Interviewer: The surface this nanobody covers, on a bacterial PilZ domain-containing protein, takes in some strands, a neighbouring helix and nearby loops. These are the sequences, each numbered sequentially, with no antibody numbering scheme.

Target: MTKSRVLKRHHLIYYLEVFDLETNGLLGHLVDITTRGIKLVSKERLPLNKTFILKLMLPEGYFQEKEIHFEGKSLWSSNDINPDFFDTGFEVTSLSLEERKILRKLIEQIGFND

Starting nanobody: QVQLQESGGGLVQAGGSLRLSCAASGSTSSFNVMGWYRQAPGKEREFVATIYAGGAAYYADSVKGRFTISRDNAKNTVYLQMNSLKPEDTAVYYCAVISSLGGFSESRVSYWGQGTQVTVSS

How do they meet?

Designer: Every structure and outcome here is a computed prediction, with nothing measured in an assay. The binder's CDR2 lies against target I53 and E71, reaching L21 and E22. CDR3 forms backbone hydrogen bonds with target E67 and H69 and touches the helix, while CDR1 hydrogen-bonds to target S94.

Interviewer: In the first round, would A56G+S99G be a predicted gain or loss for binding?

Designer: A loss, so the start remains the running best. Binder A56 packs against target I53 and E71, with a backbone hydrogen bond to E71, while binder S99 only grazes target E98. The variant has no reliable pose. Glycines remove packing and loosen loops, but either replacement could be responsible.

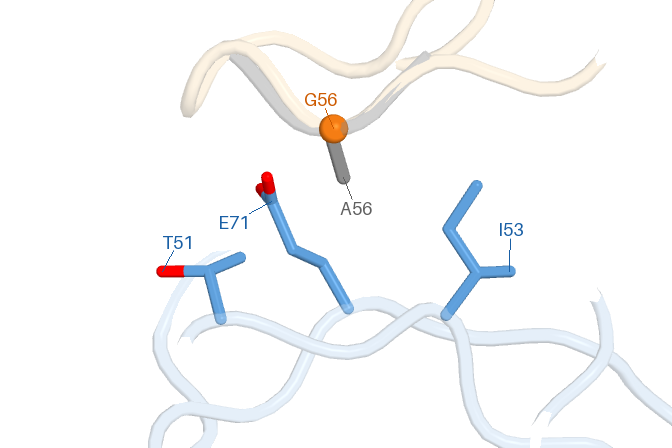
A56G near target T51, I53 and E71, with old side chains gray, new ones orange and target residues blue. In every panel, a dashed line is a polar contact in that particular model; the description keeps to bonds found in a majority of the models.

Interviewer: How would you characterise the modelled impact of I98A on the bound state?

Designer: It is strongly destabilised, and the placement becomes uncertain. Binder I98 makes no lasting target contact, so contacts don't explain this. It may support CDR3 in this design.

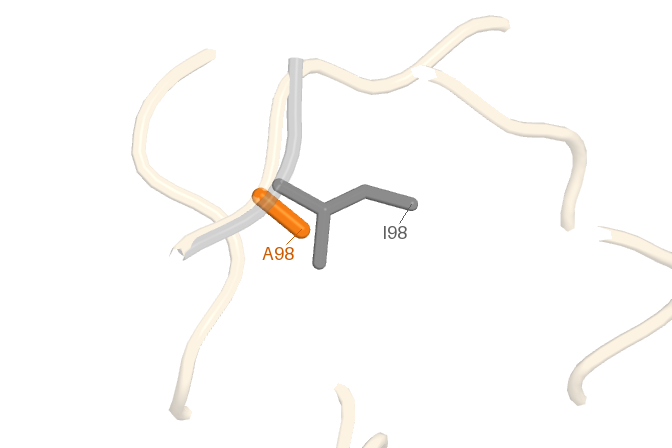
I98A, with no target residue close enough to draw.

Interviewer: Would S99G+L101R make a stronger or weaker candidate?

Designer: Much weaker, by prediction, with no dependable pose. Binder L101 rests against target E65, I68, E98 and I102. Arginine might suit the glutamates, but it brings charge against the isoleucines. S99G, which removes only a glancing contact, could share the blame.

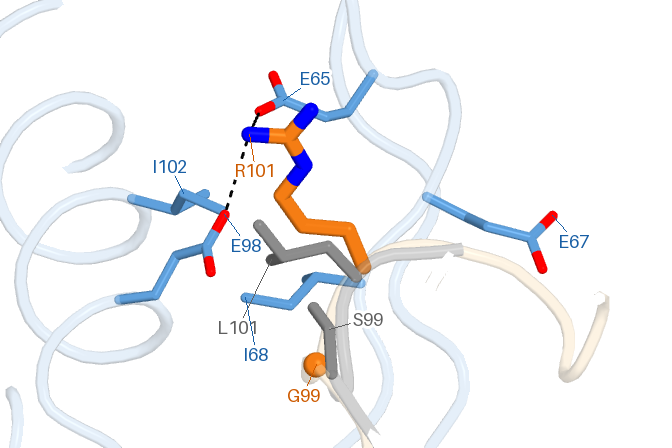
L101R and S99G with target E65, E67, I68, E98 and I102.

Interviewer: Predicted verdict on L101F+G102F+V109I?

Designer: Beneficial, and it becomes the running best. Binder F101 reaches target I68, F70, L95, E99, I102 and L103, and pairs its backbone with H69, which binder S100 now only brushes. Binder F102 gives up the glycine's hydrogen bonds to target E67 and H69 but covers E65, I68 and I102. Binder position 109 stays off the target. The rings plausibly bury the nonpolar patch between strand and helix, though no single replacement can take the credit.

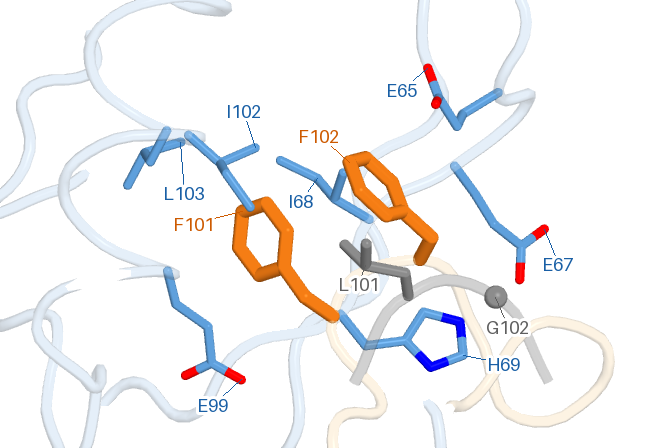
L101F and G102F with target E65, E67, I68, H69, E99, I102 and L103.

Interviewer: How would you describe the expected impact of F102N on binding?

Designer: Very negative, most likely, and no convincing pose emerges. The binder's ring was covering target E65, I68 and I102. A small polar amide is probably a poor substitute against those isoleucines.

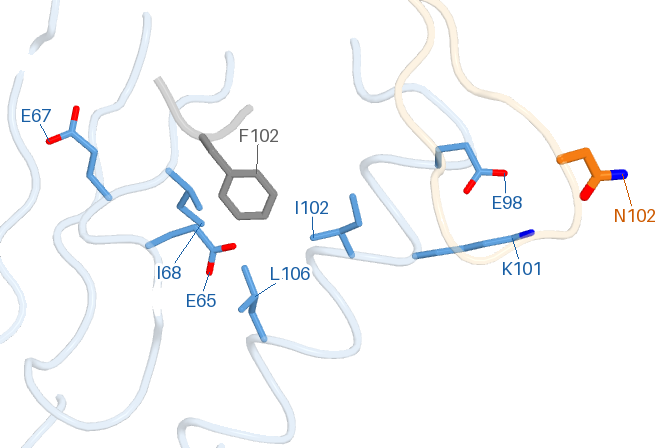
F102N laid onto the earlier pose, near target E65, E67, I68 and I102.

Interviewer: Is G55P predicted to strengthen or weaken binding?

Designer: To weaken it greatly, leaving the placement unresolved. Binder G55 hydrogen-bonds through its backbone to target E71. Proline lacks the backbone NH and restricts the turn, and either could spoil that bond.

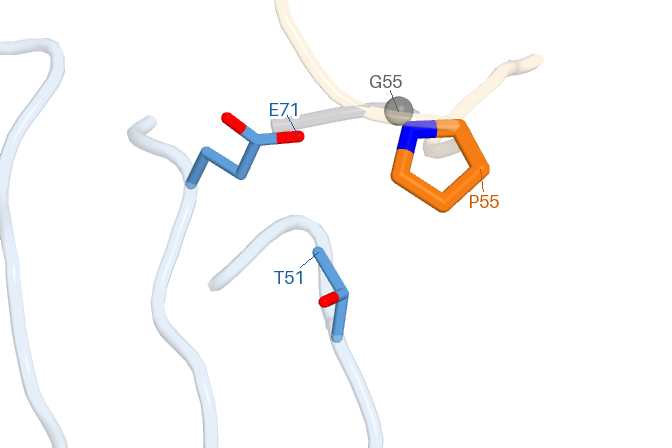
G55P with target T51 and E71.

Interviewer: Would N32P be a gain or a loss?

Designer: A large predicted loss, without a trustworthy pose. Binder N32 lies against target S94 and hydrogen-bonds to its backbone. Proline's side chain cannot make that bond, and it may also bend CDR1.

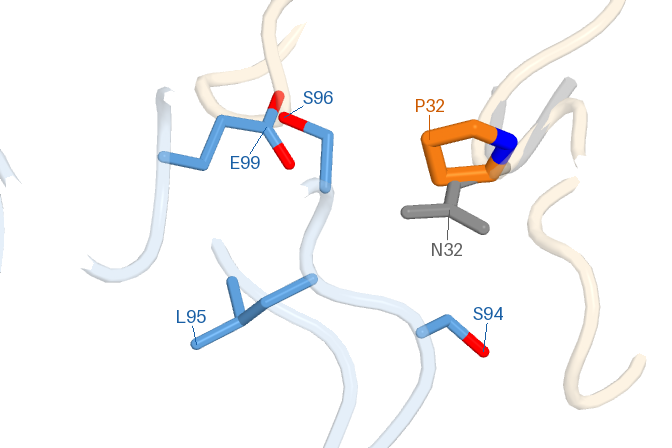
N32P laid onto the earlier pose, with target S94, L95, S96 and E99.

Interviewer: What does A53Q+G55F+S100D do to the modelled bound state?

Designer: It is heavily destabilised, with no clear placement. Binder A53 skims target E71 and S94, G55 bonds to target E71, and S100 brushes target H69. Phenylalanine may strain the glycine turn, and aspartate adds negative charge near an acidic surface, but the effects can't be separated.

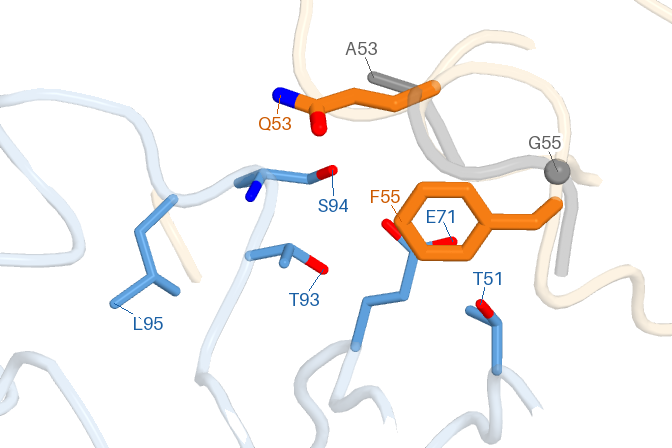
G55F and A53Q laid onto the earlier pose, near target T51, E71 and S94.

Interviewer: Is the G103N variant a stronger or weaker candidate?

Designer: Far weaker, the prediction suggests, and its pose is uncertain. Binder G103 has only a slight contact with target H69, which explains little. The loop may need glycine's small size or backbone freedom.

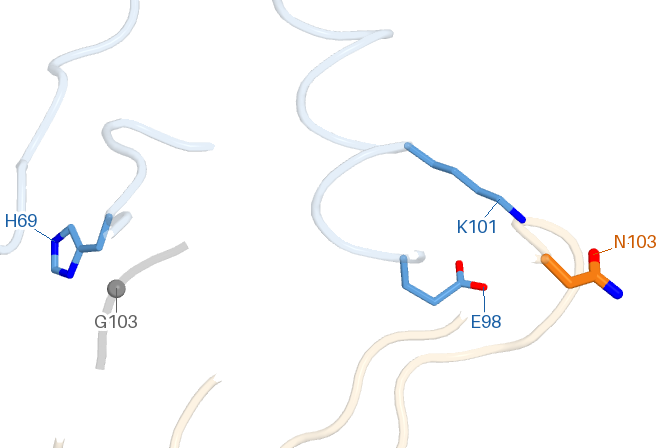
G103N laid onto the earlier pose, with target H69, E98 and K101.

Interviewer: Verdict on Y58L+S100H?

Designer: Highly detrimental in the prediction, which settles on no pose. Binder Y58 leans on target L21 and E22, and leucine offers less reach and no flat ring. Histidine could also crowd the spot where binder S100 grazes target H69. Either might matter.

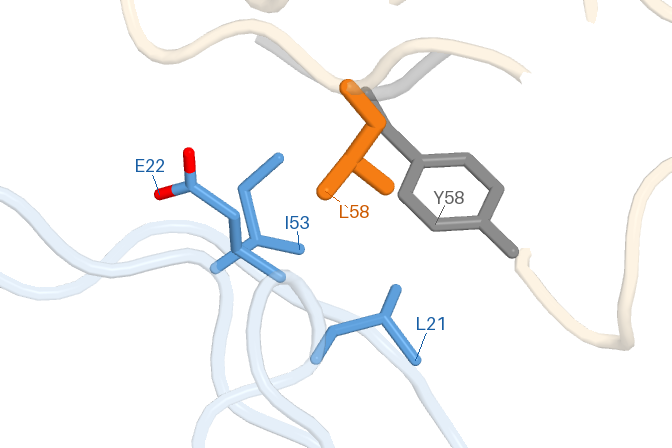
Y58L with target L21, E22 and I53.

Interviewer: And the expected impact of Y58V+F101L+G103E on binding?

Designer: Sharply negative, most likely, with no reliable placement. The binder loses the ring against target L21 and E22, the ring in the nonpolar patch around target I68 and L95, and the glycine beside target H69. Leucine did work at binder position 101 in the starting design, so I wouldn't blame it alone.

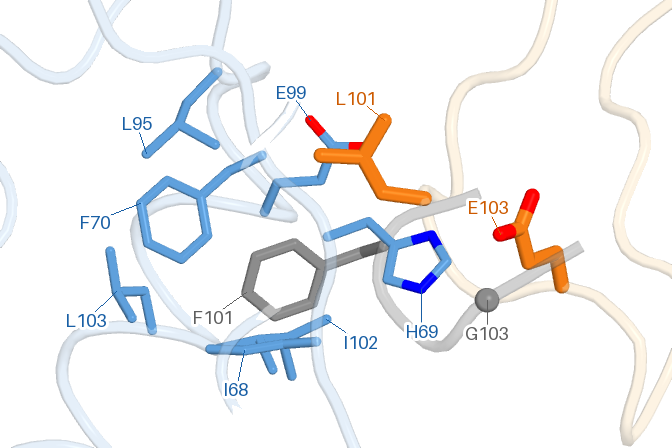
F101L and G103E laid onto the earlier pose, near target I68, H69, L95 and I102.

Interviewer: Is S30P+A53R predicted to strengthen or weaken binding?

Designer: To strengthen it, and both are carried forward. Contacts hardly account for this: binder position 30 stays clear of the target, and R53, like the alanine, only skims target E71 and S94. Proline may steady CDR1, or arginine's charge may suit the acidic surface.

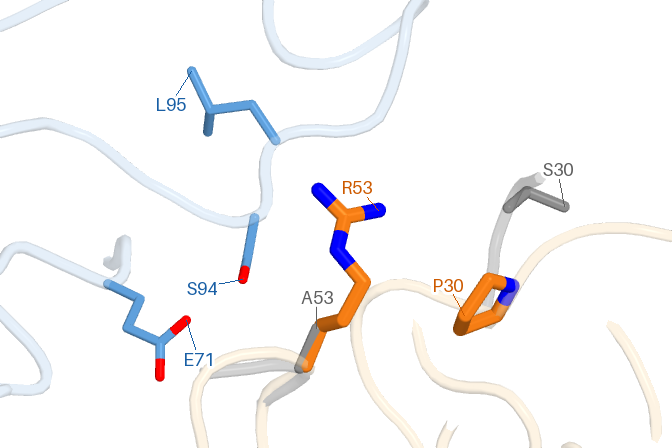
A53R and S30P with target E71, S94 and L95.

Interviewer: Would F31L+Y52F+I98A be a gain or a loss?

Designer: A predicted gain, giving a new running best. Binder F52 keeps the tyrosine's packing on target I53 and E71 and trades F70 for H69. Binder positions 31 and 98 have no persistent target contact. Elsewhere, binder N32 and the F101 backbone engage target E99, while binder F104 leaves target L21. I98A fared badly on its own earlier, so its effect seems to depend on the surrounding sequence.

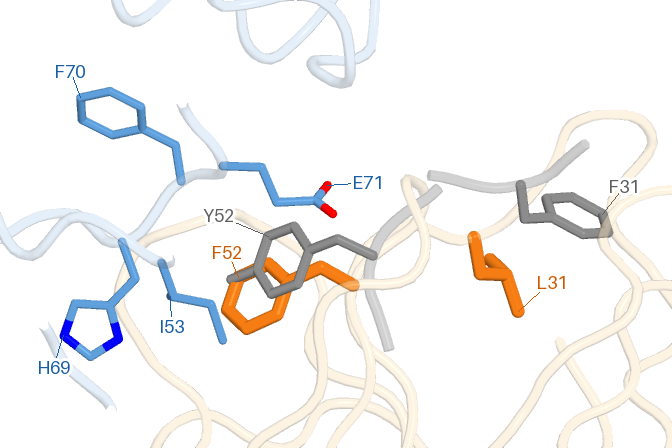
Y52F and F31L with target I53, H69, F70 and E71.

Interviewer: How would you characterise the modelled impact of N32P on this design's bound state?

Designer: It is strongly destabilised. Binder N32 now packs against and hydrogen-bonds to target E99, which proline scarcely reaches. The binder's F101 backbone also loses its bond to E99. Binder R53 gains a salt bridge to that glutamate, apparently too little to compensate. Both proline results suggest that this position benefits from a hydrogen bond or a less constrained backbone.

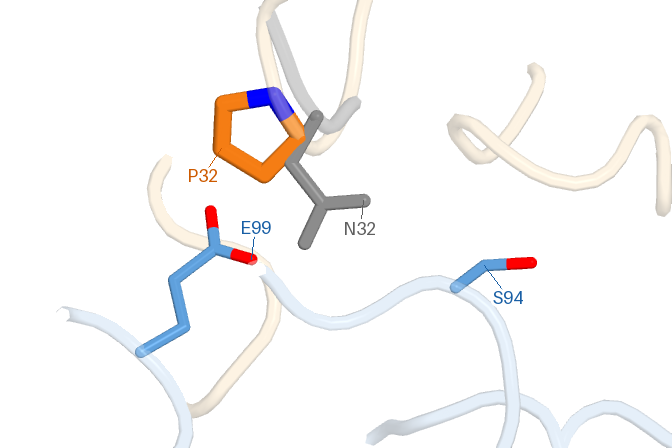
N32P with target S94 and E99.

Interviewer: Would F101A make a stronger or weaker candidate?

Designer: Much weaker, by prediction, with no credible pose. The binder's ring sits among target I68, L95, I102 and L103, while its backbone bonds to H69 and E99. Alanine could in principle keep those bonds, so the likely cost is lost hydrophobic packing.

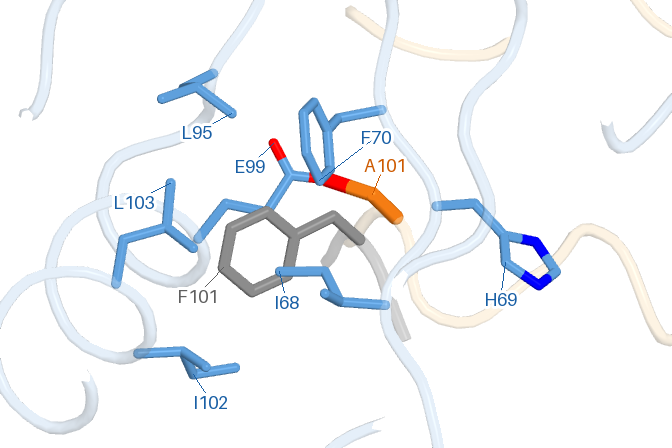
F101A with target I68, H69, F70, L95, E99, I102 and L103.

Interviewer: Predicted verdict on F102Y?

Designer: Very detrimental, and the placement is no longer dependable. Binder F102 lies against target E65, I68 and I102, and tyrosine adds only a hydroxyl. That group may lack room or a bonding partner. Together with the asparagine result, this suggests that polar groups fit poorly here.

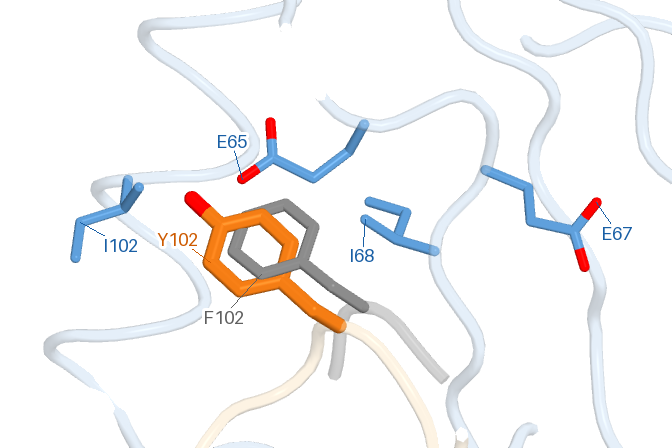
F102Y with target E65, E67, I68 and I102.

Interviewer: How would you describe the expected impact of V33I on binding?

Designer: Positive, most likely, and it is kept. Neither side chain at binder position 33 holds a target contact. However, binder F52 now reaches target L21 and binder R53 forms a salt bridge with target E99, while the F101 backbone loses its bond to E99. The extra bulk may nudge the neighbouring loops into a better fit.

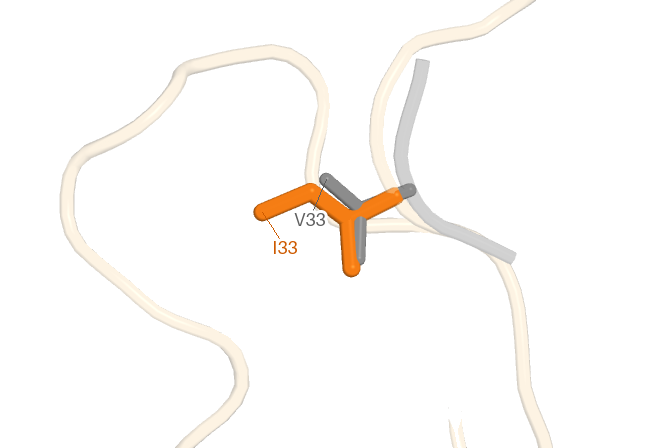
V33I, with no target residue near enough to be shown.

Interviewer: Is N32W+F101Q predicted to strengthen or weaken binding?

Designer: To weaken it greatly, with no well-defined pose. Bulky tryptophan displaces the binder amide that bonds to target E99, and glutamine puts a polar group among target I68, L95, I102 and L103. Either could be enough.

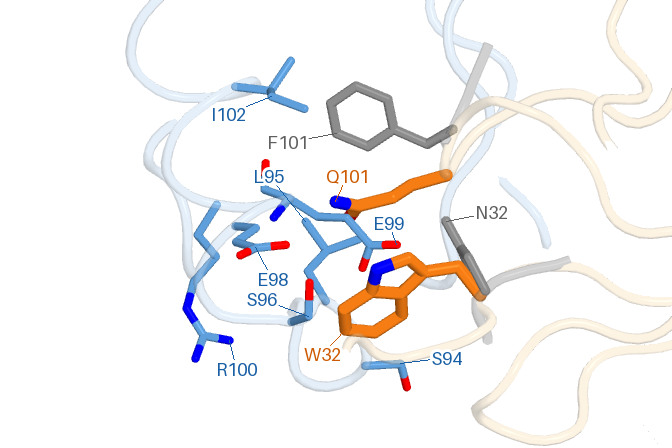
F101Q and N32W laid onto the earlier pose, near target S94, L95, E99 and I102.

Interviewer: Which design is best overall?

Designer: The one carrying S30P+F31L+V33I+Y52F+A53R+I98A+L101F+G102F+V109I. Its predicted binding is far better than the start's, and its interface is modelled with confidence.

Final nanobody: QVQLQESGGGLVQAGGSLRLSCAASGSTSPLNIMGWYRQAPGKEREFVATIFRGGAAYYADSVKGRFTISRDNAKNTVYLQMNSLKPEDTAVYYCAVASSFFGFSESRISYWGQGTQVTVSS

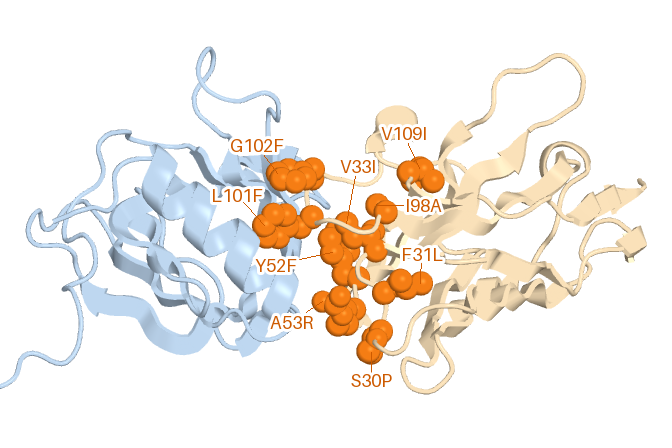
The whole final complex, with the target pale blue, the binder pale orange and side chains that differ from the start as orange spheres.

Interviewer: What does this target want from a binder?

Designer: The predictions favor phenylalanine at binder positions 101 and 102. The first fills the patch formed by target I68, L95, I102 and L103 and pairs its backbone with H69, while the second covers target E65 and I68.

In CDR2, they favor a compact G54, G55 and A56 turn whose backbone bonds to target E71. Aromatic rings flank it, with binder F52 on target L21, I53, H69 and E71, and binder Y58 on target L21 and E22, though neither was changed alone. Target E99 is served by a hydrogen bond from binder N32 and a salt bridge from binder R53. Residues off the interface matter too, as binder I33 shows.

On the binder, the predictions argue against proline at 32 or 55, alanine at 101, asparagine or tyrosine at 102, and asparagine in place of G103. Polar or charged side chains at 101 also look risky, although they appear only alongside other replacements.